# Mutating an antibody against a Bacillaceae nucleotidyltransferase

The target nucleotidyltransferase: MIIPKNVNDQIVEISQKSPCIKKVVLFGSRAYGDNKERSDIDLAVFAPEISQREWAKFIELIDESLETLLKIDLVLWETAPEKLKEEIKKCHYVLYEK

The starting antibody Fv: VH: QVQLQESGPGLVKPSETLSLTCTVSGGSINDYGYAWGWIRQPPGKGLEWIGSINPLGNTSYNPSLKSRVTISVDTSKNQFSLKMNSMTAADTAVYYCARAHQGGFGADSDGGGNYFDYWGQGTLVTVSS VL: QSALTQPPSVSGAPGQRVAISCTGSSASSDDDITFHWYQQLPRTAPKLLIYGNSNRPSGVPDRFSGSQSGTSASLVITGLQPEDEADYFCQSYNFLDSPSVFGTGTKVTVL

Computed backbone of the complex, before any changes:
């Protein structure tokens, strides 16, 4: 299973309510399909207009709202290292696109 | 081999809603790494991507059509569907469903991103009063 | 984004080379976009011809080749055969801006 359906739906709902969020993609082991049941959920978030304060609030909203014990690792695309960006481009699963 | 088949009405009145279903056989709509798309082609014209959906229900839509298009998936029936509101004569086209490989691109990736490898035969939808 | 621009038609004699351009993408970098190509024979559904800029699916002859140049693409058919007479469509996937855009299509005529 890529990610739990309820977790996916909550990510989408939160993203829809957050105007600065343009796109959210899943990457890492869950995108490759070699994850464990307890593997982290690695998300890259595209938000070229987001302020540092708004980004911190988005992280808090994800942490507080998602009904899961799984760790959610968020990466802001615009500040991600180039090597990580290349990895994400190679294999990802689009969860949300505005 | 995976096969896709479109089904639905061939005639729609202006302002009404188009509803099409694509049935997938010879494979599972839940298969990892795929998305499921709708593409249309007006008679004698080019192809236009309408939108795609993955098995989790995540959608991507053509921005020019997004306000009146809904794509959904029913994994228990191995089907995905298109609804398009407010049909006009300009929406007369052959509608195709197709399977897409998900994200990734470039020559060294596992086949690049979002290309459609299996297509249905298409169904003509005519919008006429 | 508007449809990608392709020449409306190209023609060649059997054995000759034809090329089809695909231009007008809104991508800001060649690293953010990839191209695919489809062949559509008369009264049939499109068939995948080239994916990921230059890869051929099983069963596609090596006389079909694709390439990317900047944010544009090109399809080349060498050794043109009568059965290559068809419509050809490019498609772009732009990771940052827009998921998929098809080209306007090119009719290839074999003389």
């Amino acid at each position: 299973m890529i990610i739990p359906k309820n977790v996916n739906d909550q990510i989408v709902e939160i993203s829809q309510k957050s105007p600065c969020i343009k796109k959210v993609v899943l990457f890492g082991s869950r995108a490759y399909g070699d994850n464990k049941e307890r593997s982290d959920i690695d998300l890259a978030v595209f938000a070229p207009e987001i302020s540092q304060r708004e980004w911190a609030k988005f992280i808090e909203l994800i942490d507080e709202s998602l009904e899961t014990l799984l760790k959610i690792d968020l990466v802001l695309w615009e500040t991600a290292p180039e090597k990580l960006k290349e990895e994400i481009k190679k294999c990802h699963y689009v969860l949300y696109e505005k | 081999q995976v096969q896709l088949q479109e089904s639905g009405p061939g005639l729609v009145k202006p302002s009404e809603t188009l509803s099409l279903t694509c049935t997938v056989s010879g494979g599972s709509i839940n298969d990892y790494g795929y998305a499921w798309g709708w593409i249309r082609q007006p008679p004698g014209k080019g192809l236009e991507w309408i939108g795609s959906i993955n098995p989790l229900g995540n959608t991507s839509y053509n921005p020019s059509l997004k306000s009146r298009v809904t794509i959904s998936v029913d994994t228990s029936k191995n089907q995905f569907s298109l609804k398009m509101n407010s049909m006009t004569a300009a929406d007369t086209a052959v509608y195709y469903c197709a399977r897409a490989h998900q994200g990734g691109f470039g020559a060294d990736s596992d086949g690049g991103g979002n290309y459609f490898d299996y297509w249905g035969q298409g169904t003509l939808v005519t919008v006429s009063s | 984004q508007s449809a990608l621009t392709q020449p409306p038609s190209v023609s060649g004699a059997p054995g000759q080379r034809v090329a089809i351009s695909c231009t007008g993408s809104s991508a800001s970098s060649d690293d953010d976009i990839t191209f695919h190509w489809y062949q559509q024979l008369p009264r049939t559904a499109p068939k995948l011809l080239i994916y990921g800029n230059s890869n051929r699916p099983s069963g596609v002859p090596d006389r079909f080749s694709g390439s990317q140049s900047g944010t544009s693409a090109s399809l080349v058919i060498t050794g043109l055969q009568p059965e290559d007479e068809a419509d050809y469509f490019c498609q772009s996937y732009n990771f940052l801006d827009s998921p998929s855009v098809f080209g306007t299509g090119t009719k290839v005529t074999v003389l």

Antibody residues are marked HC (heavy chain) or LC (light chain), unmarked residues are the target's, and numbering is sequential along each chain. The site was built around a strand carrying Y93, V94, L95 and E97. The HC lay against this strand and nearby I2, while the LC met F46, W77, K89 and H92. All structures and outcomes here came from computation, not from experiment.

Trial 1. In the presence of HC L56Q + LC F95M, predicted binding appeared greatly diminished, so the starting antibody remained the working design. In CDR-H2, glutamine lost the leucine's packing and backbone hydrogen bond with K5. In CDR-L3, methionine kept the phenylalanine's partners, including F46 and W77, but had no ring to offer these aromatics. Either change could have been responsible.

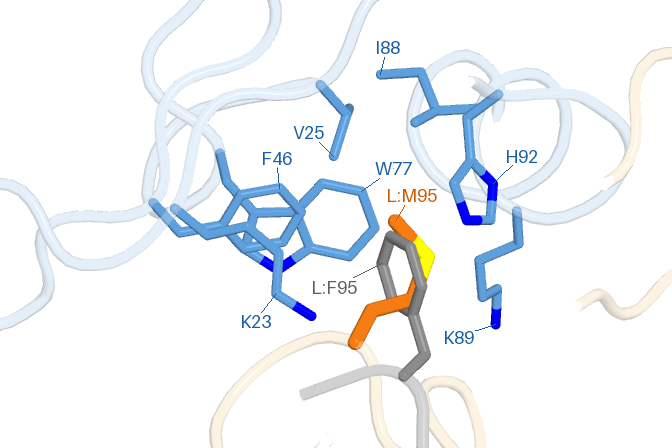
LC F95M near K23, F46, W77, K89 and H92, with the old side chain gray, the new one orange and target residues blue. Each close-up shows one of several predicted models, with close polar atoms joined by dashes; some don't hold up in repeat predictions, and the text doesn't count them.

Trial 2. The HC L56K + HC Q102L variant was predicted to bind far worse and was dropped. It put a positive charge where leucine had rested against K5, and removed the polar tip of a CDR-H3 glutamine lying on Y93. Repulsion between the lysines is plausible, but the variant could not be placed reliably on the target.

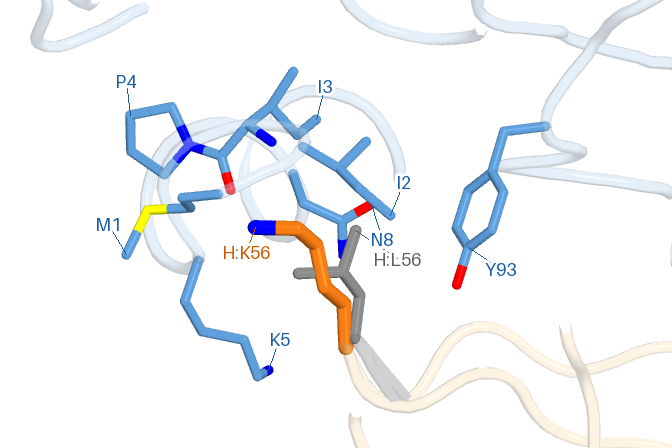
HC L56K, laid onto the earlier design's pose, near I2, K5, N8 and Y93.

Trial 3. When HC Q102H was made, binding was predicted to be comparable, and the working design stood. Histidine lay against Y93 as glutamine had, suggesting that either polar side chain could fill the role. A new hydrogen bond from HC S60 to E97 brought no evident benefit.

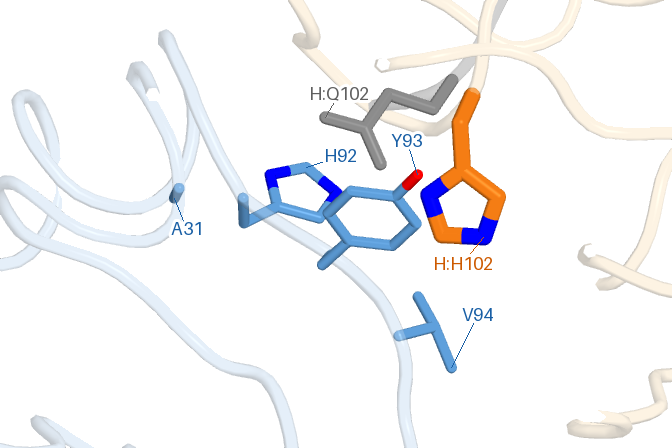
HC Q102H beside A31, H92, Y93 and V94.

Trial 4. With HC L56T + HC G104S in place, the modelled binder fell far short of the working design and was set aside. Serine formed a backbone hydrogen bond with H92, but the short threonine lost K5 and only grazed N8, Y93 and L95. HC N58 also lost its bond to N8. These losses may have outweighed the new polar contacts.

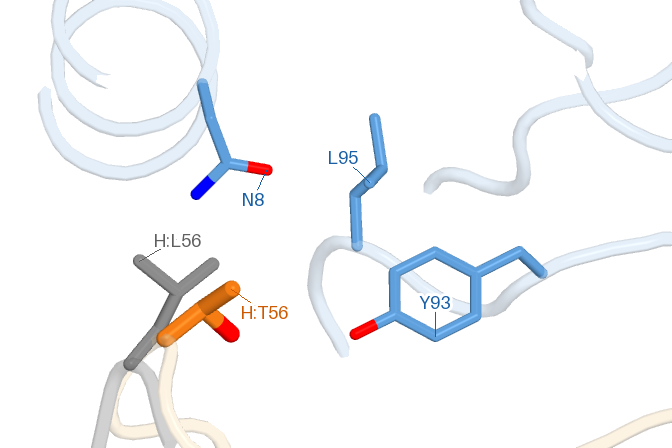
HC L56T near N8, Y93 and L95, with the old binder laid onto the new pose.

Trial 5. In the presence of HC N58G + HC F105I, predicted binding appeared enhanced, and this became the working design. Glycine gave up the asparagine's hydrogen bond to N8, while isoleucine left K89 and merely brushed target Y32. Elsewhere, HC L56 traded K5 and N8 for hydrophobic L95, and HC S60 bonded to E97. The smaller residues perhaps let their neighbours settle more favorably.

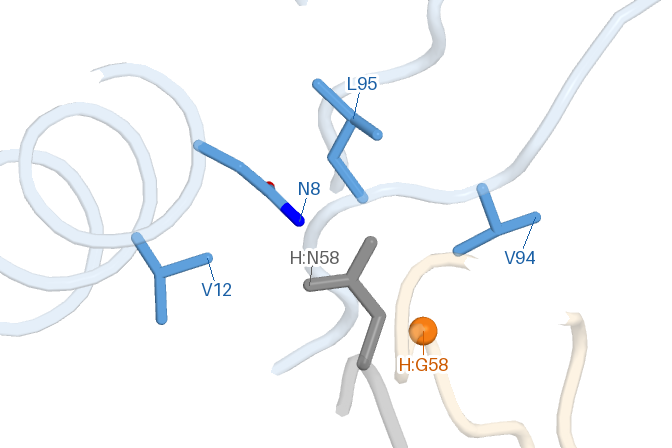
HC N58G near N8, V12, V94 and L95.

Trial 6. The HC Y32L variant was predicted to bind better and was carried forward. This CDR-H1 tyrosine had covered target I2, Y32 and G33. Leucine kept I2 and took over a backbone hydrogen bond to Y93 from HC G33, while HC Q102 regained its packing on Y93. A smaller hydrophobic side chain apparently fitted this spot better.

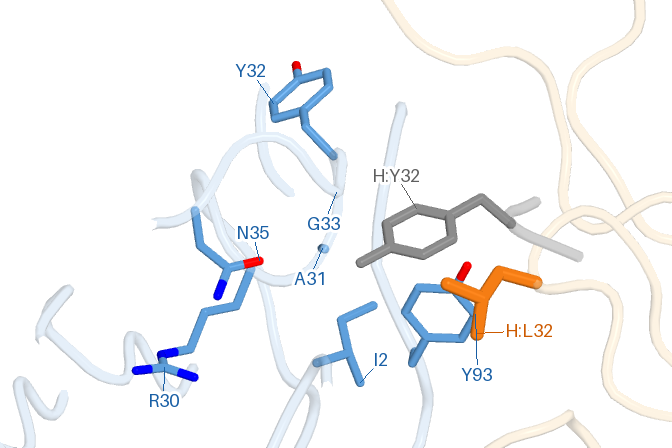
HC Y32L among target I2, Y32, G33 and Y93.

Trial 7. When HC Q102M + HC G104Y + HC I105V + LC F95Y were made, expected binding was far poorer, and none was kept. The HC mutations preserved contacts with target Y93 and Y32 and added one with C91. The LC tyrosine, however, lost F46 and W77, possibly because its hydroxyl suited that hydrophobic patch poorly. LC D31 also drew close to the like-charged E82 and E86.

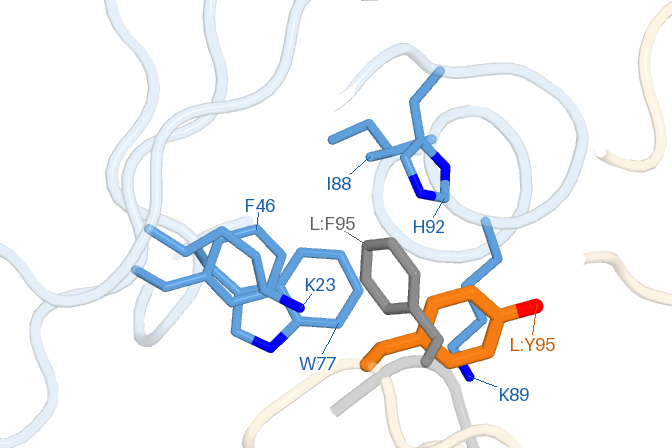
LC F95Y near K23, F46, W77, K89 and H92.

Trial 8. With HC S60R in place, the modelled binder matched the working design, which stayed unchanged. In CDR-H2, arginine replaced the serine's hydrogen bond to E97 with a salt bridge and leaned on V94. It also approached positively charged K23, which may have cancelled the gain.

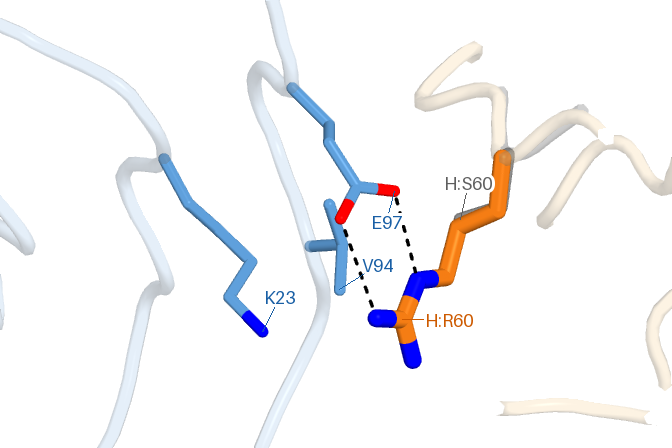
HC S60R beside K23, V94 and E97.

Trial 9. In the presence of HC L32Y + LC N94L, predicted binding appeared diminished, and the pair was discarded. The restored tyrosine regained target Y32 and G33, but HC Q102 came off Y93. LC position 94 made no lasting contact before or after. Together with trial 6, this pointed to a preference for leucine at HC position 32.

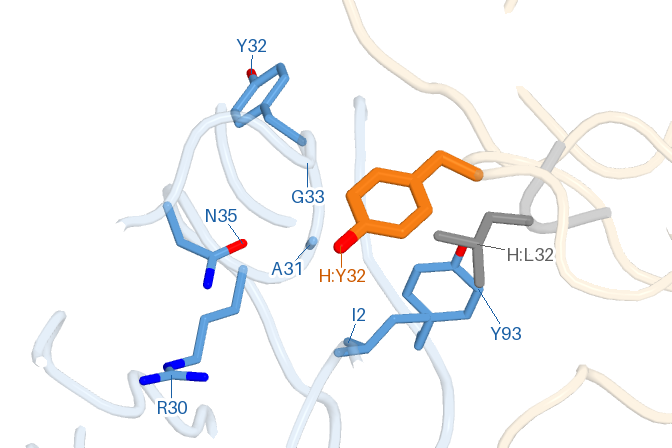
HC L32Y among target I2, Y32, G33 and Y93.

Trial 10. The HC Q102F + LC F95W variant was predicted to bind far worse and was not kept. Both larger residues retained their old partners, with phenylalanine adding H92 and tryptophan adding I88. The backbone bond to Y93 passed from HC L32 to HC G33. The contacts did not explain so large a decline.

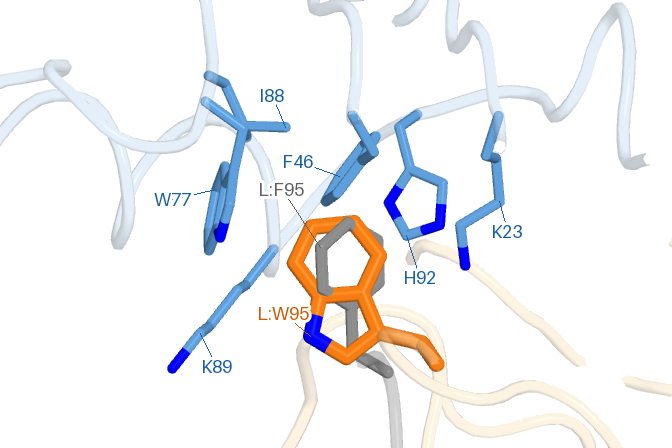
LC F95W near F46, W77, I88, K89 and H92.

Trial 11. When HC S60T + LC F95Y were made, binding was expected to be much poorer, so the working design held. Threonine touched V94 but gave up the serine's hydrogen bond to E97. Tyrosine again lost F46 and W77, and this time H92 too, adding to the suspicion that a hydroxyl was unwelcome there.

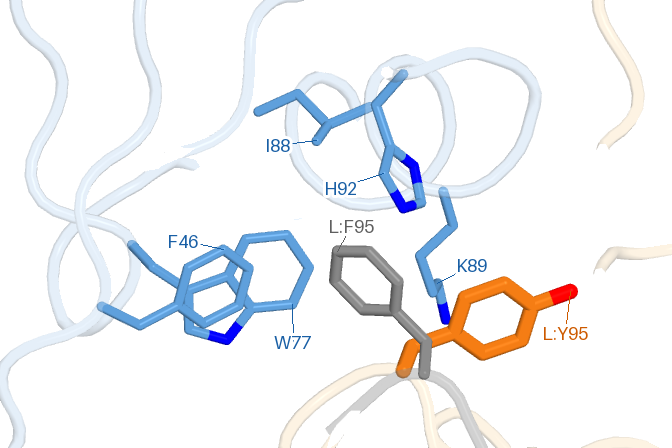
LC F95Y beside F46, W77, I88, K89 and H92.

Trial 12. With HC G33R + HC S60R + HC Q102H + HC A107F in place, the modelled binder outperformed the working design and replaced it. HC F107 reached target Y32, K90 and C91, where alanine had made no stable contact, and nearby HC I105 gained backbone hydrogen bonds with A31 and Y93. HC R60 formed its salt bridge to E97, HC H102 stayed on Y93, and HC R33 found no steady partner. Since HC S60R and HC Q102H had each been neutral alone, the new ring is a tempting explanation, but it was never tested separately.

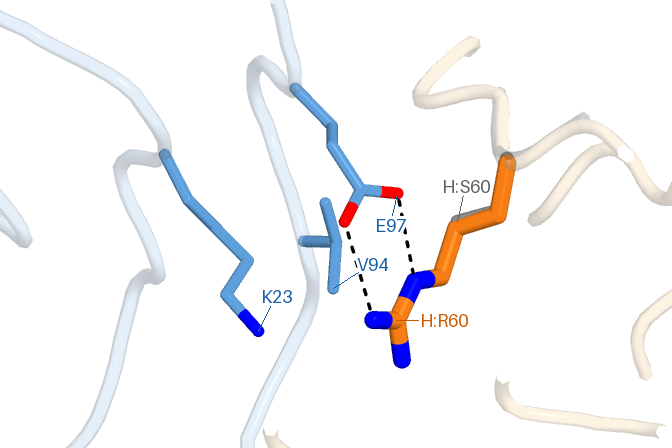
HC S60R with K23, V94 and E97.

Trial 13. In the presence of HC G103N, predicted binding appeared unaffected, and glycine was retained. Asparagine preserved this CDR-H3 position's backbone bond with H92, packed against that residue and hydrogen-bonded to the K90 backbone. There seemed to be room for a side chain, but little reward for one.

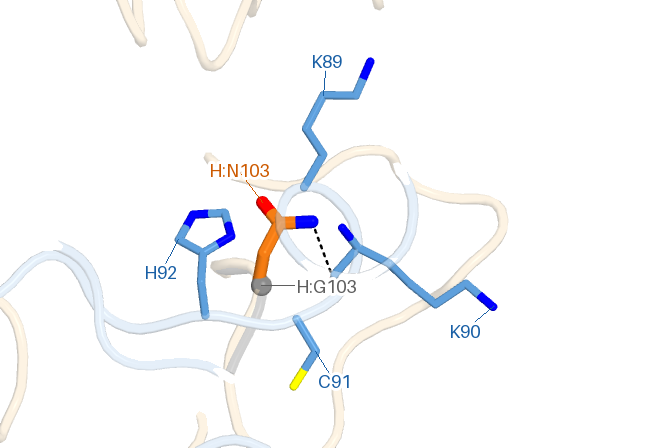
HC G103N beside K89, K90, C91 and H92.

Trial 14. The HC G58E + HC T59N + LC D32N + LC F95Y variant was predicted to bind far worse and was dropped. The two HC positions had only skimmed the strand around V94. The LC mutations removed the charge that paired with K89 and again added a hydroxyl to the ring facing F46 and W77. No dependable pose emerged, so the cause stayed uncertain.

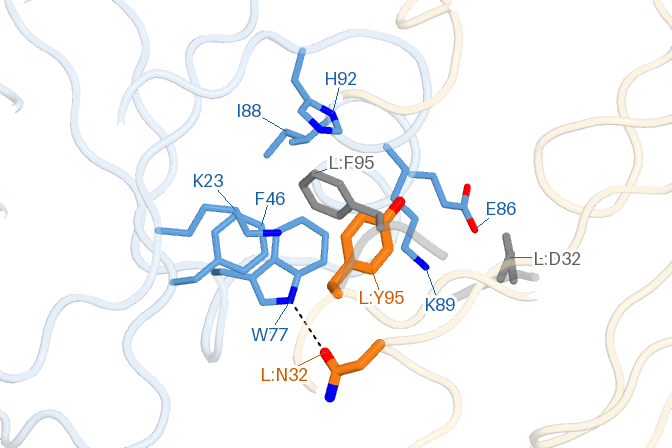
LC F95Y + LC D32N near F46, W77, E86, K89 and H92.

Trial 15. When HC I105A + LC F95T were made, expected binding was far poorer, and neither was kept. Alanine lost the isoleucine's packing on target I2, Y32, G33 and Y93, along with its backbone bonds, and HC F107 slipped off K90 and C91. Threonine no longer reached V25, F46 or W77. Both side chains were probably too small for their patches.

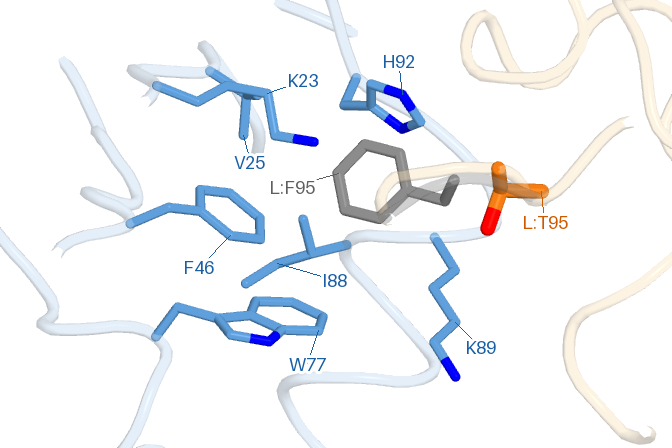
LC F95T near V25, F46, W77, K89 and H92.

The best design came from trial 12 and was predicted to bind far better than the starting antibody. Its HC carried Y32L + G33R + N58G + S60R + Q102H + F105I + A107F, and its LC was unchanged.

The final sequence: VH: QVQLQESGPGLVKPSETLSLTCTVSGGSINDLRYAWGWIRQPPGKGLEWIGSINPLGGTRYNPSLKSRVTISVDTSKNQFSLKMNSMTAADTAVYYCARAHHGGIGFDSDGGGNYFDYWGQGTLVTVSS VL: QSALTQPPSVSGAPGQRVAISCTGSSASSDDDITFHWYQQLPRTAPKLLIYGNSNRPSGVPDRFSGSQSGTSASLVITGLQPEDEADYFCQSYNFLDSPSVFGTGTKVTVL

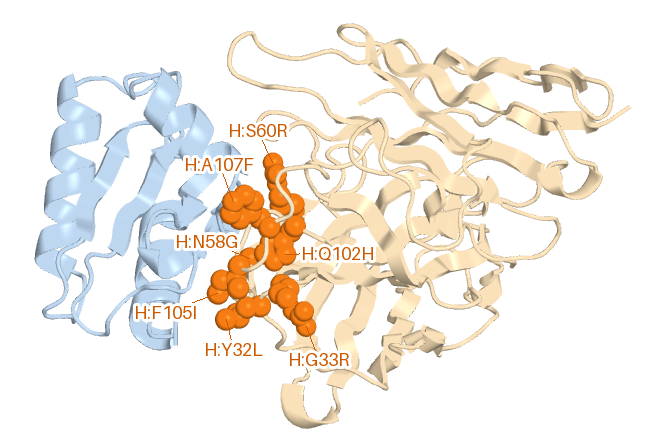
The final complex, with the target pale blue, the binder pale orange and side chains that differ from the start as orange spheres.

On the HC side, the predictions favored hydrophobic packing supported by backbone hydrogen bonds. Aliphatic HC L32, HC L56 and HC I105 gathered around I2 and Y93, aromatic HC F107 covered target Y32, K90 and C91, and HC G103 paired with the H92 backbone. Glutamine or histidine served at HC position 102 against Y93, and serine or arginine at HC position 60 against E97. On the LC side, they favored a plain phenyl ring at LC F95, which shared F46 and W77 with LC L96, while acidic LC D30 and LC D32 paired with K85 and K89.

The predictions argued against tyrosine at HC position 32, polar or charged replacements for HC L56, and shrinking HC I105. Every variant that replaced LC F95, whether with methionine, tyrosine, tryptophan or threonine, was also modelled to bind far worse. Only the preference at HC position 32 was isolated, so the other warnings remain inferences from combined mutations.